The target is the K Homology domain-containing protein from unclassified Candidatus Micrarchaeota.

Target sequence: MELVKIPANRVSSLIGKKGGTKSVLEERLKVKITVSKEGDVEVDGEPLEEFVAKDVVKAVGRGFEPEIALKLVSDRFALKIVNLREFSHSEKEKSRMKGRIIGMDGKAKHIIEQDADCQMAVYGNTVAIIAPLETIEVAVNAVFKIMQGQPHSAVYMYLEKAKKRMKEESLKESLGISL

Starting minibinder: SEEDLRLARLVAARVNGIDYLEGFLEKHPDLDPEATAIIRRAIAALDASGEDERPGYNPYYRD

All structures and binding effects described here are computed predictions, and none has been measured.

R14M sharply reduces predicted binding relative to the starting design, which serves as the baseline. The binder's Arg14, in helix 1, lies against target Phe51, Leu72 and Ala78, forms a salt bridge with Asp55, and hydrogen bonds to the backbone of Leu72, Ser74 and Phe77. Methionine offers a long, flexible chain but neither the charge nor the hydrogen bond donors of a guanidinium group. The variant has no reliable binding pose, which suggests that this polar network anchors the complex.

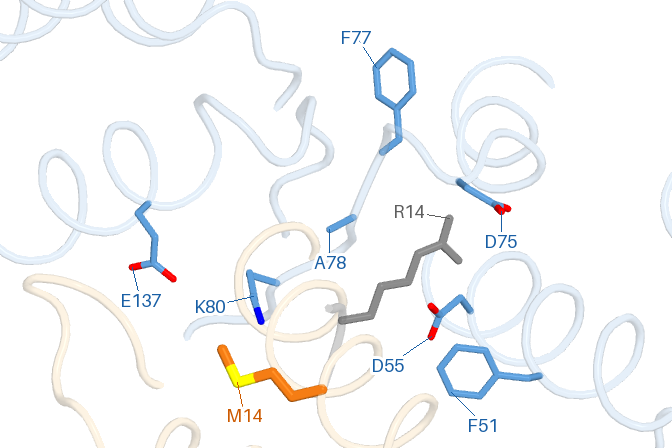
R14M, laid onto the baseline pose, near target Phe51, Asp55 and Phe77, with the old side chain gray, the new one orange and target residues blue. The close-ups each come from a single predicted structure, whose polar contacts are dashed; only those that persist from model to model count as bonds in the text.

R14T/Y20S/E51D/P59Y also ranks far worse. Threonine is too short to span the site that Arg14 fills, and serine removes the helix 2 ring that rests on target Phe51. In the binder's loop, Glu51 lies near the like charge of target Glu137, and aspartate keeps that charge, while Pro59 contributes a backbone hydrogen bond to target Lys58. No dependable pose emerges. Losing Arg14 could be enough to explain this, so little can be concluded about the other replacements.

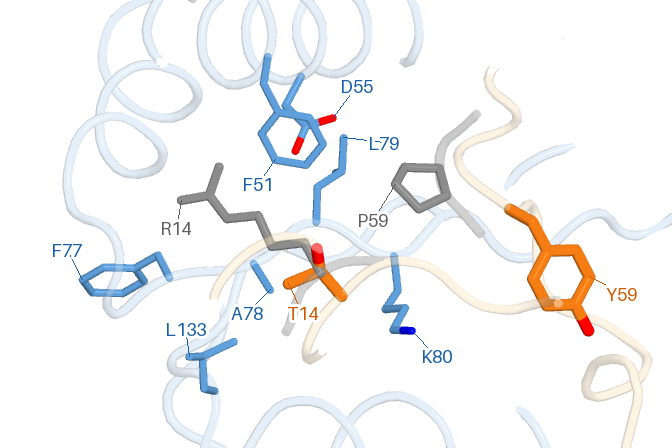
R14T and P59Y, with target residues including Phe51, Asp55 and Lys80.

With Y57R, predicted binding is essentially unchanged. The binder's loop residue Tyr57 hydrogen bonds to target Glu137 and leans on Val140 and Phe144, whereas arginine only grazes target Lys80. Binder Arg54 also loses its contact with Phe144. Since these losses cost so little, this loop's hold on the target appears to be secondary. The starting design remains the baseline.

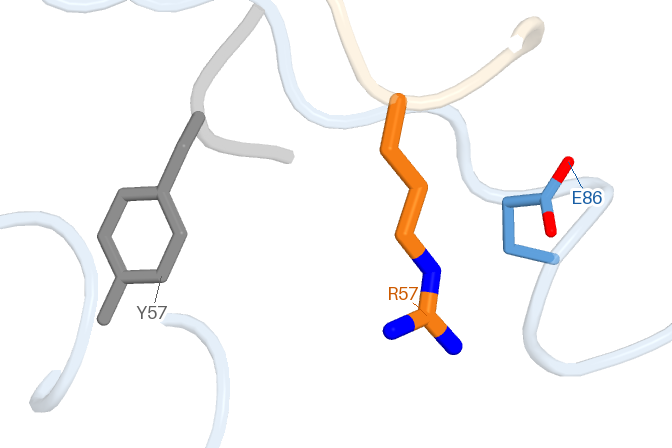
Y57R near target Glu86, with the old binder laid onto the new pose.

Predicted affinity falls steeply with L7Y/L10I/P55I/Y57H. In helix 1, Tyr7 still meets target Pro47, Leu48 and Phe51, and Ile10 still meets Phe51 and Asp75. In the loop, neither Ile55 nor His57 holds a steady contact, although Pro55 had little to lose. The binder shifts, and the backbone of its Arg14 gives up a hydrogen bond to target Lys80. The larger ring at position 7 may alter how the helix sits, but no single replacement can be blamed.

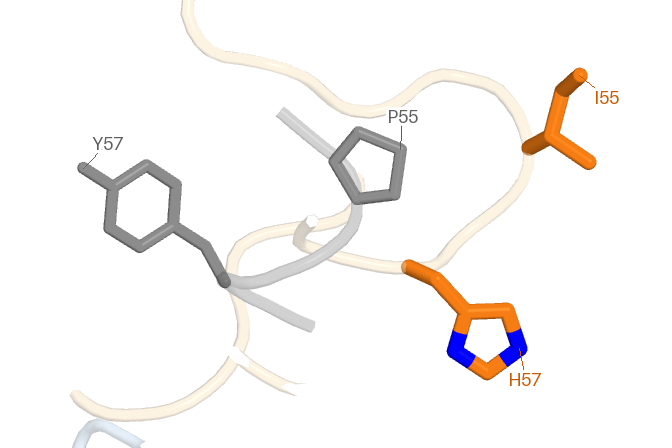
Y57H and P55I, with the old binder laid onto the new pose and no target residue close enough to draw.

L7M is predicted to diminish binding. The binder's Leu7 fits against the nonpolar patch of target Pro47, Leu48 and Phe51; methionine keeps Pro47 and Leu48 but loses the aromatic ring. Leucine's compact, branched shape probably fills this space better than a slender, more mobile chain of similar hydrophobicity.

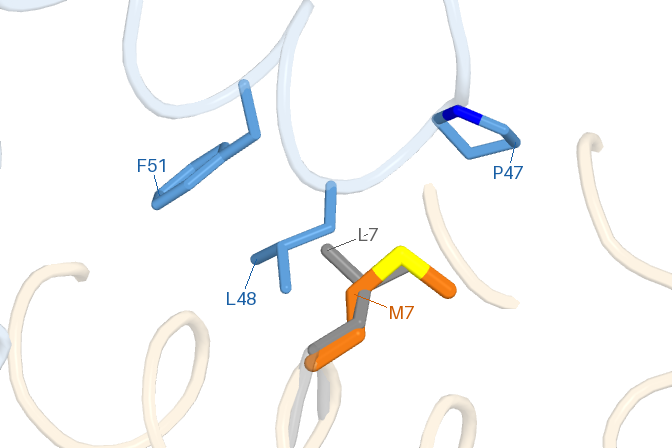
L7M beside target Pro47, Leu48 and Phe51.

Y60L leaves the ranking about where it was. The binder's Tyr60, in the loop, only brushes target Lys58, and leucine finds no lasting partner. The ring apparently contributes little, and the baseline is retained.

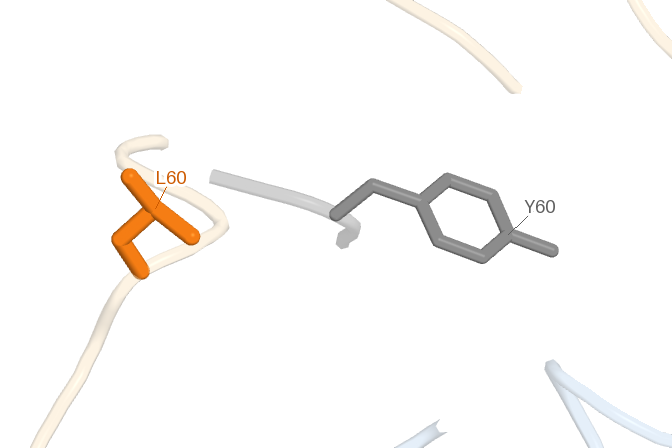
Y60L, with the old binder laid onto the new pose and no target residue within drawing range.

For L10I/P33D/A45S/P59S, predicted binding is likewise about the same. The binder's Ile10 preserves the contacts with target Phe51 and Asp75, and positions 33 and 45, in helix 3, have no steady target contact before or after. Ser59 lacks the backbone hydrogen bond to target Lys58. Also lost are the salt bridge from binder Arg6 to target Asp75, the packing of Leu7 on Phe51, and the hydrogen bond from Asn16 to Lys80. The contacts do not explain why this is tolerated, and they caution against treating any one of these interactions as indispensable. The variant is not carried forward.

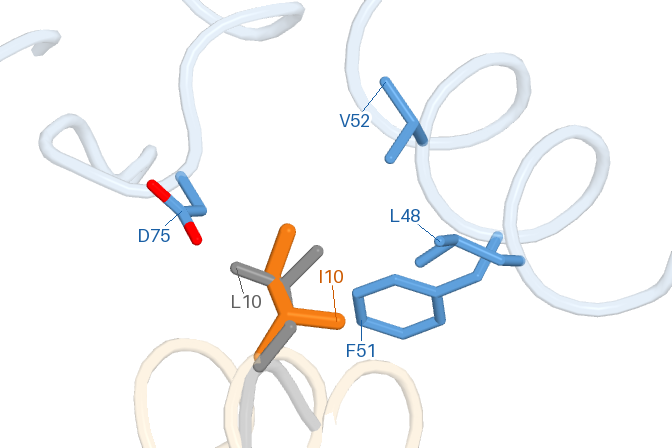
L10I among target Leu48, Phe51, Val52 and Asp75.

R6A/N16Y/Y20M/D63E brings a large drop in predicted affinity. The binder's Arg6, in helix 1, lies along target Leu48 and pairs with Asp75; alanine cannot pair and hardly reaches Leu48. Tyr16 loses the asparagine's hydrogen bond to target Lys80, Met20 leaves Phe51, and Glu63 gives up a faint contact with Arg85. As the pose moves, the binder's Arg14 backbone lets go of Lys80, and Tyr57 loses its hydrogen bond to Glu137 and its packing on Val140. The penalty may reflect the sum of these losses.

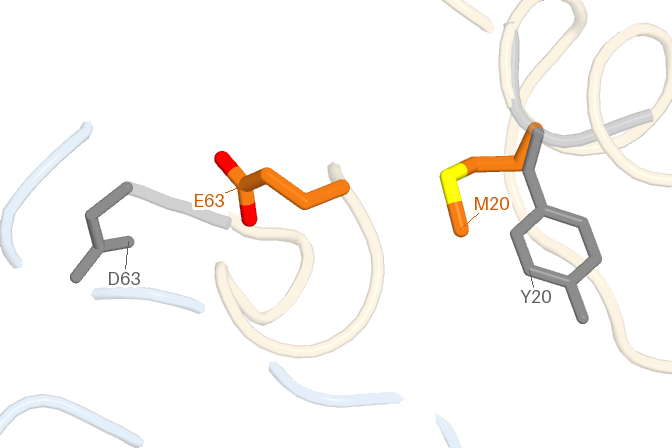
D63E and Y20M, with the old binder laid onto the new pose and no target residue near enough to show.

R14L ranks far below the baseline and yields no trustworthy pose. Leucine could in principle pack against target Phe51, Leu72 and Ala78, but it can neither neutralize Asp55 nor donate side-chain hydrogen bonds to the target backbone. As with methionine, nonpolar bulk seems a poor substitute in a site lined with oxygen atoms.

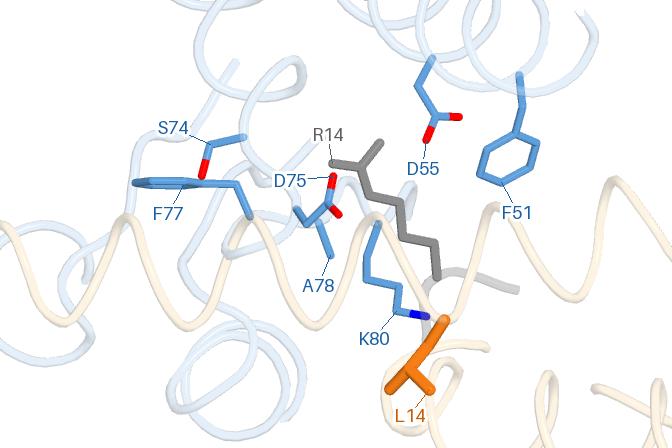
R14L, laid onto the baseline pose, near target Phe51, Asp55, Ser74 and Phe77.

R6F is predicted to diminish binding greatly, and the binder again has no well-defined placement. Arginine suits this spot because its aliphatic stem can lie on target Leu48 while its charged tip reaches Asp75. A rigid, uncharged ring cannot do both. Because an earlier variant tolerates loss of the salt bridge, shape and flexibility probably matter here as well as charge.

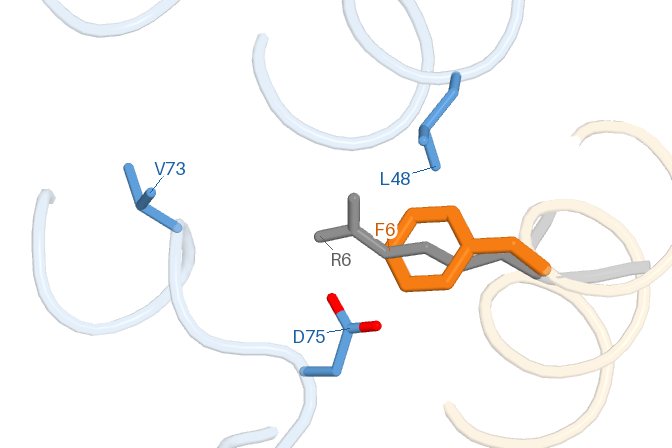
R6F, laid onto the baseline pose, beside target Leu48, Val73 and Asp75.

With R14F/E51L/Y57F/D63N, predicted binding is severely reduced. In the binder's loop, Leu51 removes a possible repulsion from target Glu137, Phe57 lacks the hydroxyl that bonds to that residue, and Asn63 alters a marginal contact with Arg85. Phe14, meanwhile, cannot reproduce the polar network of arginine. The absence of a credible pose matches every other replacement at position 14 and masks whatever the loop changes might do.

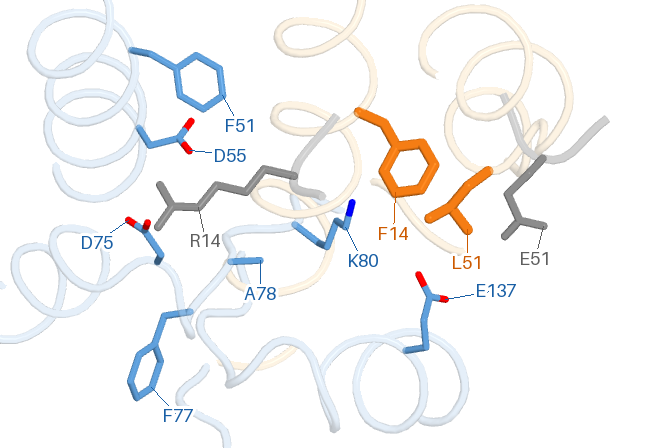
R14F and E51L, laid onto the baseline pose, with target residues including Phe51, Asp55 and Glu137.

E3R improves predicted binding. The binder's Glu3, near the start of helix 1, has no stable target contact, whereas arginine lies against target Leu48 and forms a salt bridge with Glu49. Binder Lys27 also gains a hydrogen bond to the backbone of target Met1. The likely benefit is an extension of the helix 1 interface, with a complementary charge replacing a negative one near an acidic surface. This variant becomes the baseline.

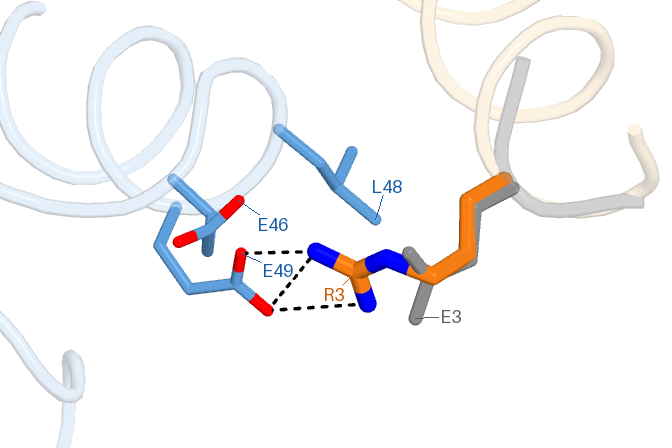
E3R beside target Glu46, Leu48 and Glu49.

R6Y/V11N/V15L/R62M ranks far worse than the new baseline, with no reliable pose. Tyr6 puts a ring where the binder's arginine bridged target Leu48 and Asp75. Binder Val11 and Val15 both rest on target Phe51, and the replacements make the former polar and the latter bulkier. The binder's Arg62 had only a glancing contact with target Arg85. The result resembles that of R6F, although disturbing the packing around Phe51 may also contribute.

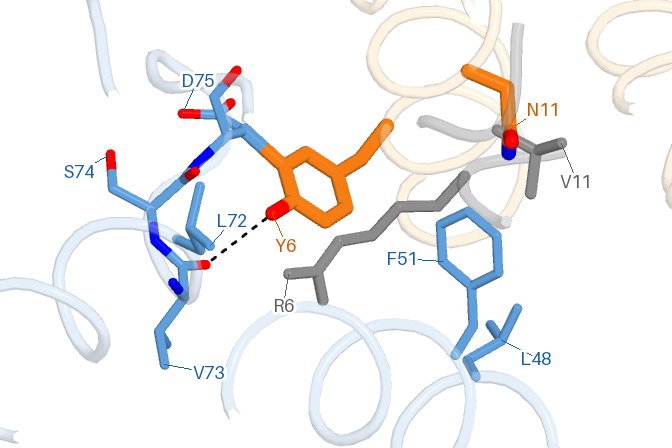
R6Y and V11N, with target residues including Leu48, Phe51 and Asp75.

Predicted affinity falls markedly for L10F/Y20F/G56Q/Y57L, despite several added contacts. The binder's Phe10 reaches target Leu48, Val52 and Ser74 as well as Phe51 and Asp75. In the loop, Gln56 keeps a backbone hydrogen bond to target Asn83 and packs against Glu86, Phe87 and Phe144, while Leu57 stays on Val140 and Phe144 but cannot bond to Glu137. Phe20 scarcely meets target Phe51, and binder Arg6, Lys27 and Arg54 lose polar links to Asp75, Met1 and Asn141, respectively. The ring at position 10 may crowd its neighbors: touching more residues need not mean fitting better.

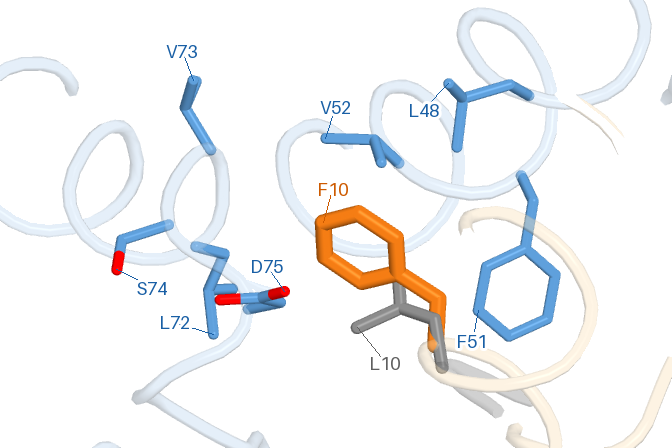
L10F among target residues including Leu48, Phe51, Val52 and Asp75.

R3A/K27E/Y57T/R62G is predicted to diminish binding substantially. The binder's Ala3 forfeits the contacts with target Leu48 and Glu49. In helix 2, Glu27 turns a salt bridge with target Glu2 into a meeting of like charges and loses the bond to Met1, while neighboring His28 leaves Pro47. Thr57 retains only target Phe144, and Gly62 stays marginal. The charge changes at positions 3 and 27 are plausible causes, though this variant does not separate them from the rest.

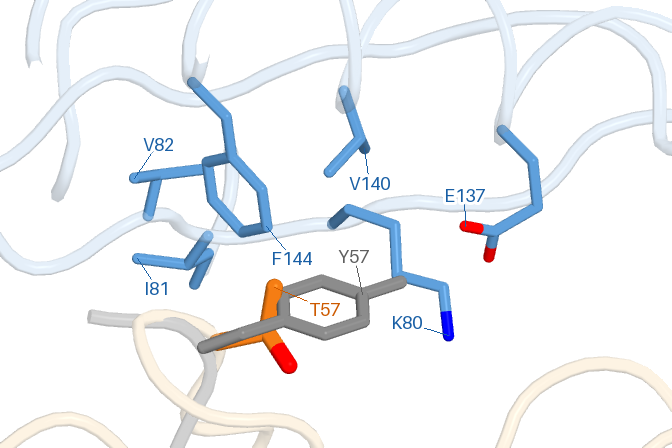
Y57T, with target residues including Lys80, Glu137, Val140 and Phe144.

N58D has no appreciable effect on predicted binding. The binder's Asn58, in the loop, has no steady partner, and aspartate only skims target Ile81 and Asn83. The added charge forms no salt bridge, which may be why it makes little difference. The baseline still carries E3R alone.

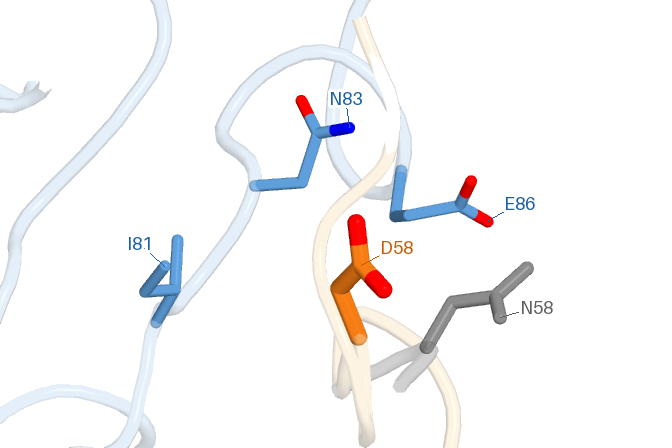
N58D near target Ile81, Asn83 and Glu86.

L10F/N16D/E51Q/Y57E strongly reduces predicted binding. Some changes look favorable: binder Asp16 pairs with target Lys80, and Gln51 removes the like charge near Glu137. However, Glu57 has no steady contact, and Phe10 again spreads onto target Leu48 and Val52. The pose shifts, taking binder Arg3 off Leu48 and Leu7 off Phe51. Arg14 gains a hydrogen bond to the backbone of target Asp75 but loses its salt bridge with Asp55. Crowding by Phe10 would fit both variants that contain it, although it is never tested alone.

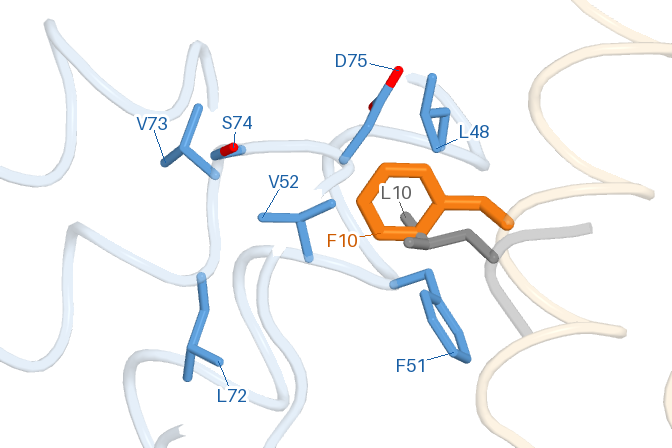
L10F with target Leu48, Phe51, Val52, Asp75 and their neighbors.

P55D/N58D/Y60D/R62Y is predicted to boost binding and becomes the baseline. The pose shifts, and the binder's C-terminal loop finds new partners. Asp60 forms a salt bridge with target Lys5. Tyr62 packs against the target's Arg62, Ile81, Asn83 and Thr126, and its backbone hydrogen bonds to Asn125. Binder Tyr57 moves onto target Val4 and Lys58, and Glu53 pairs with Lys80. In exchange, position 55 leaves target Phe87, binder Asn16 releases Lys80, and Arg54 releases Glu137 and Asn141. Neither Asp55 nor Asp58 of the binder has a steady contact. A more acidic loop with an added ring plausibly suits this basic surface, but the gain belongs to the replacements as a group.

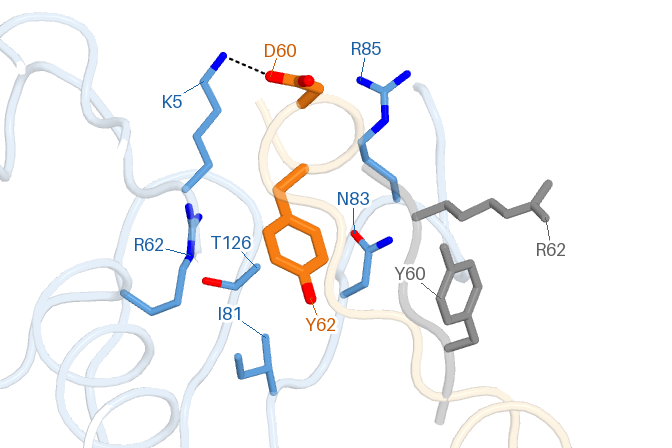
R62Y and Y60D, with the old binder laid onto the new pose, near target Lys5, Arg62, Ile81, Asn83, Arg85 and Thr126.

The best design overall carries E3R/P55D/N58D/Y60D/R62Y. It ranks far better than the starting design, and its interface is predicted with confidence.

Final minibinder: SERDLRLARLVAARVNGIDYLEGFLEKHPDLDPEATAIIRRAIAALDASGEDERDGYDPDYYD

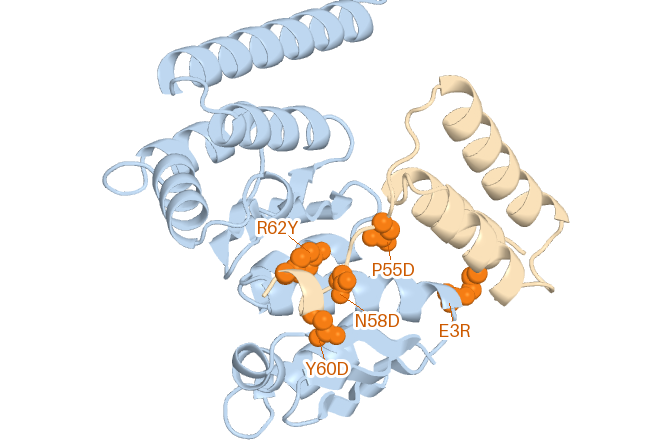
The final complex, with the target pale blue, the binder pale orange and the side chains that differ from the start as orange spheres.

The predictions favor a binder whose first helix combines close nonpolar packing with well-placed arginines. Binder Arg14 is the clearest requirement, engaging target Asp55 and the backbone of Leu72, Ser74 and Phe77. Arg3 and Arg6 lie along target Leu48 and reach Glu49 and Asp75, respectively. Around target Phe51, the favored binder residues are leucine at 7, leucine or isoleucine at 10, and the retained Val11, Val15 and Tyr20, with Lys27 facing target Glu2. The binder's C-terminal loop is more permissive, and does best with a combination that includes aspartate at 60 for target Lys5 and tyrosine at 62 against Ile81 and its neighbors. The predictions argue against uncharged replacements for Arg14, rings at 6 and methionine at 7 and, on the weaker evidence of combined replacements, against a ring at 10 or a negative charge at 27.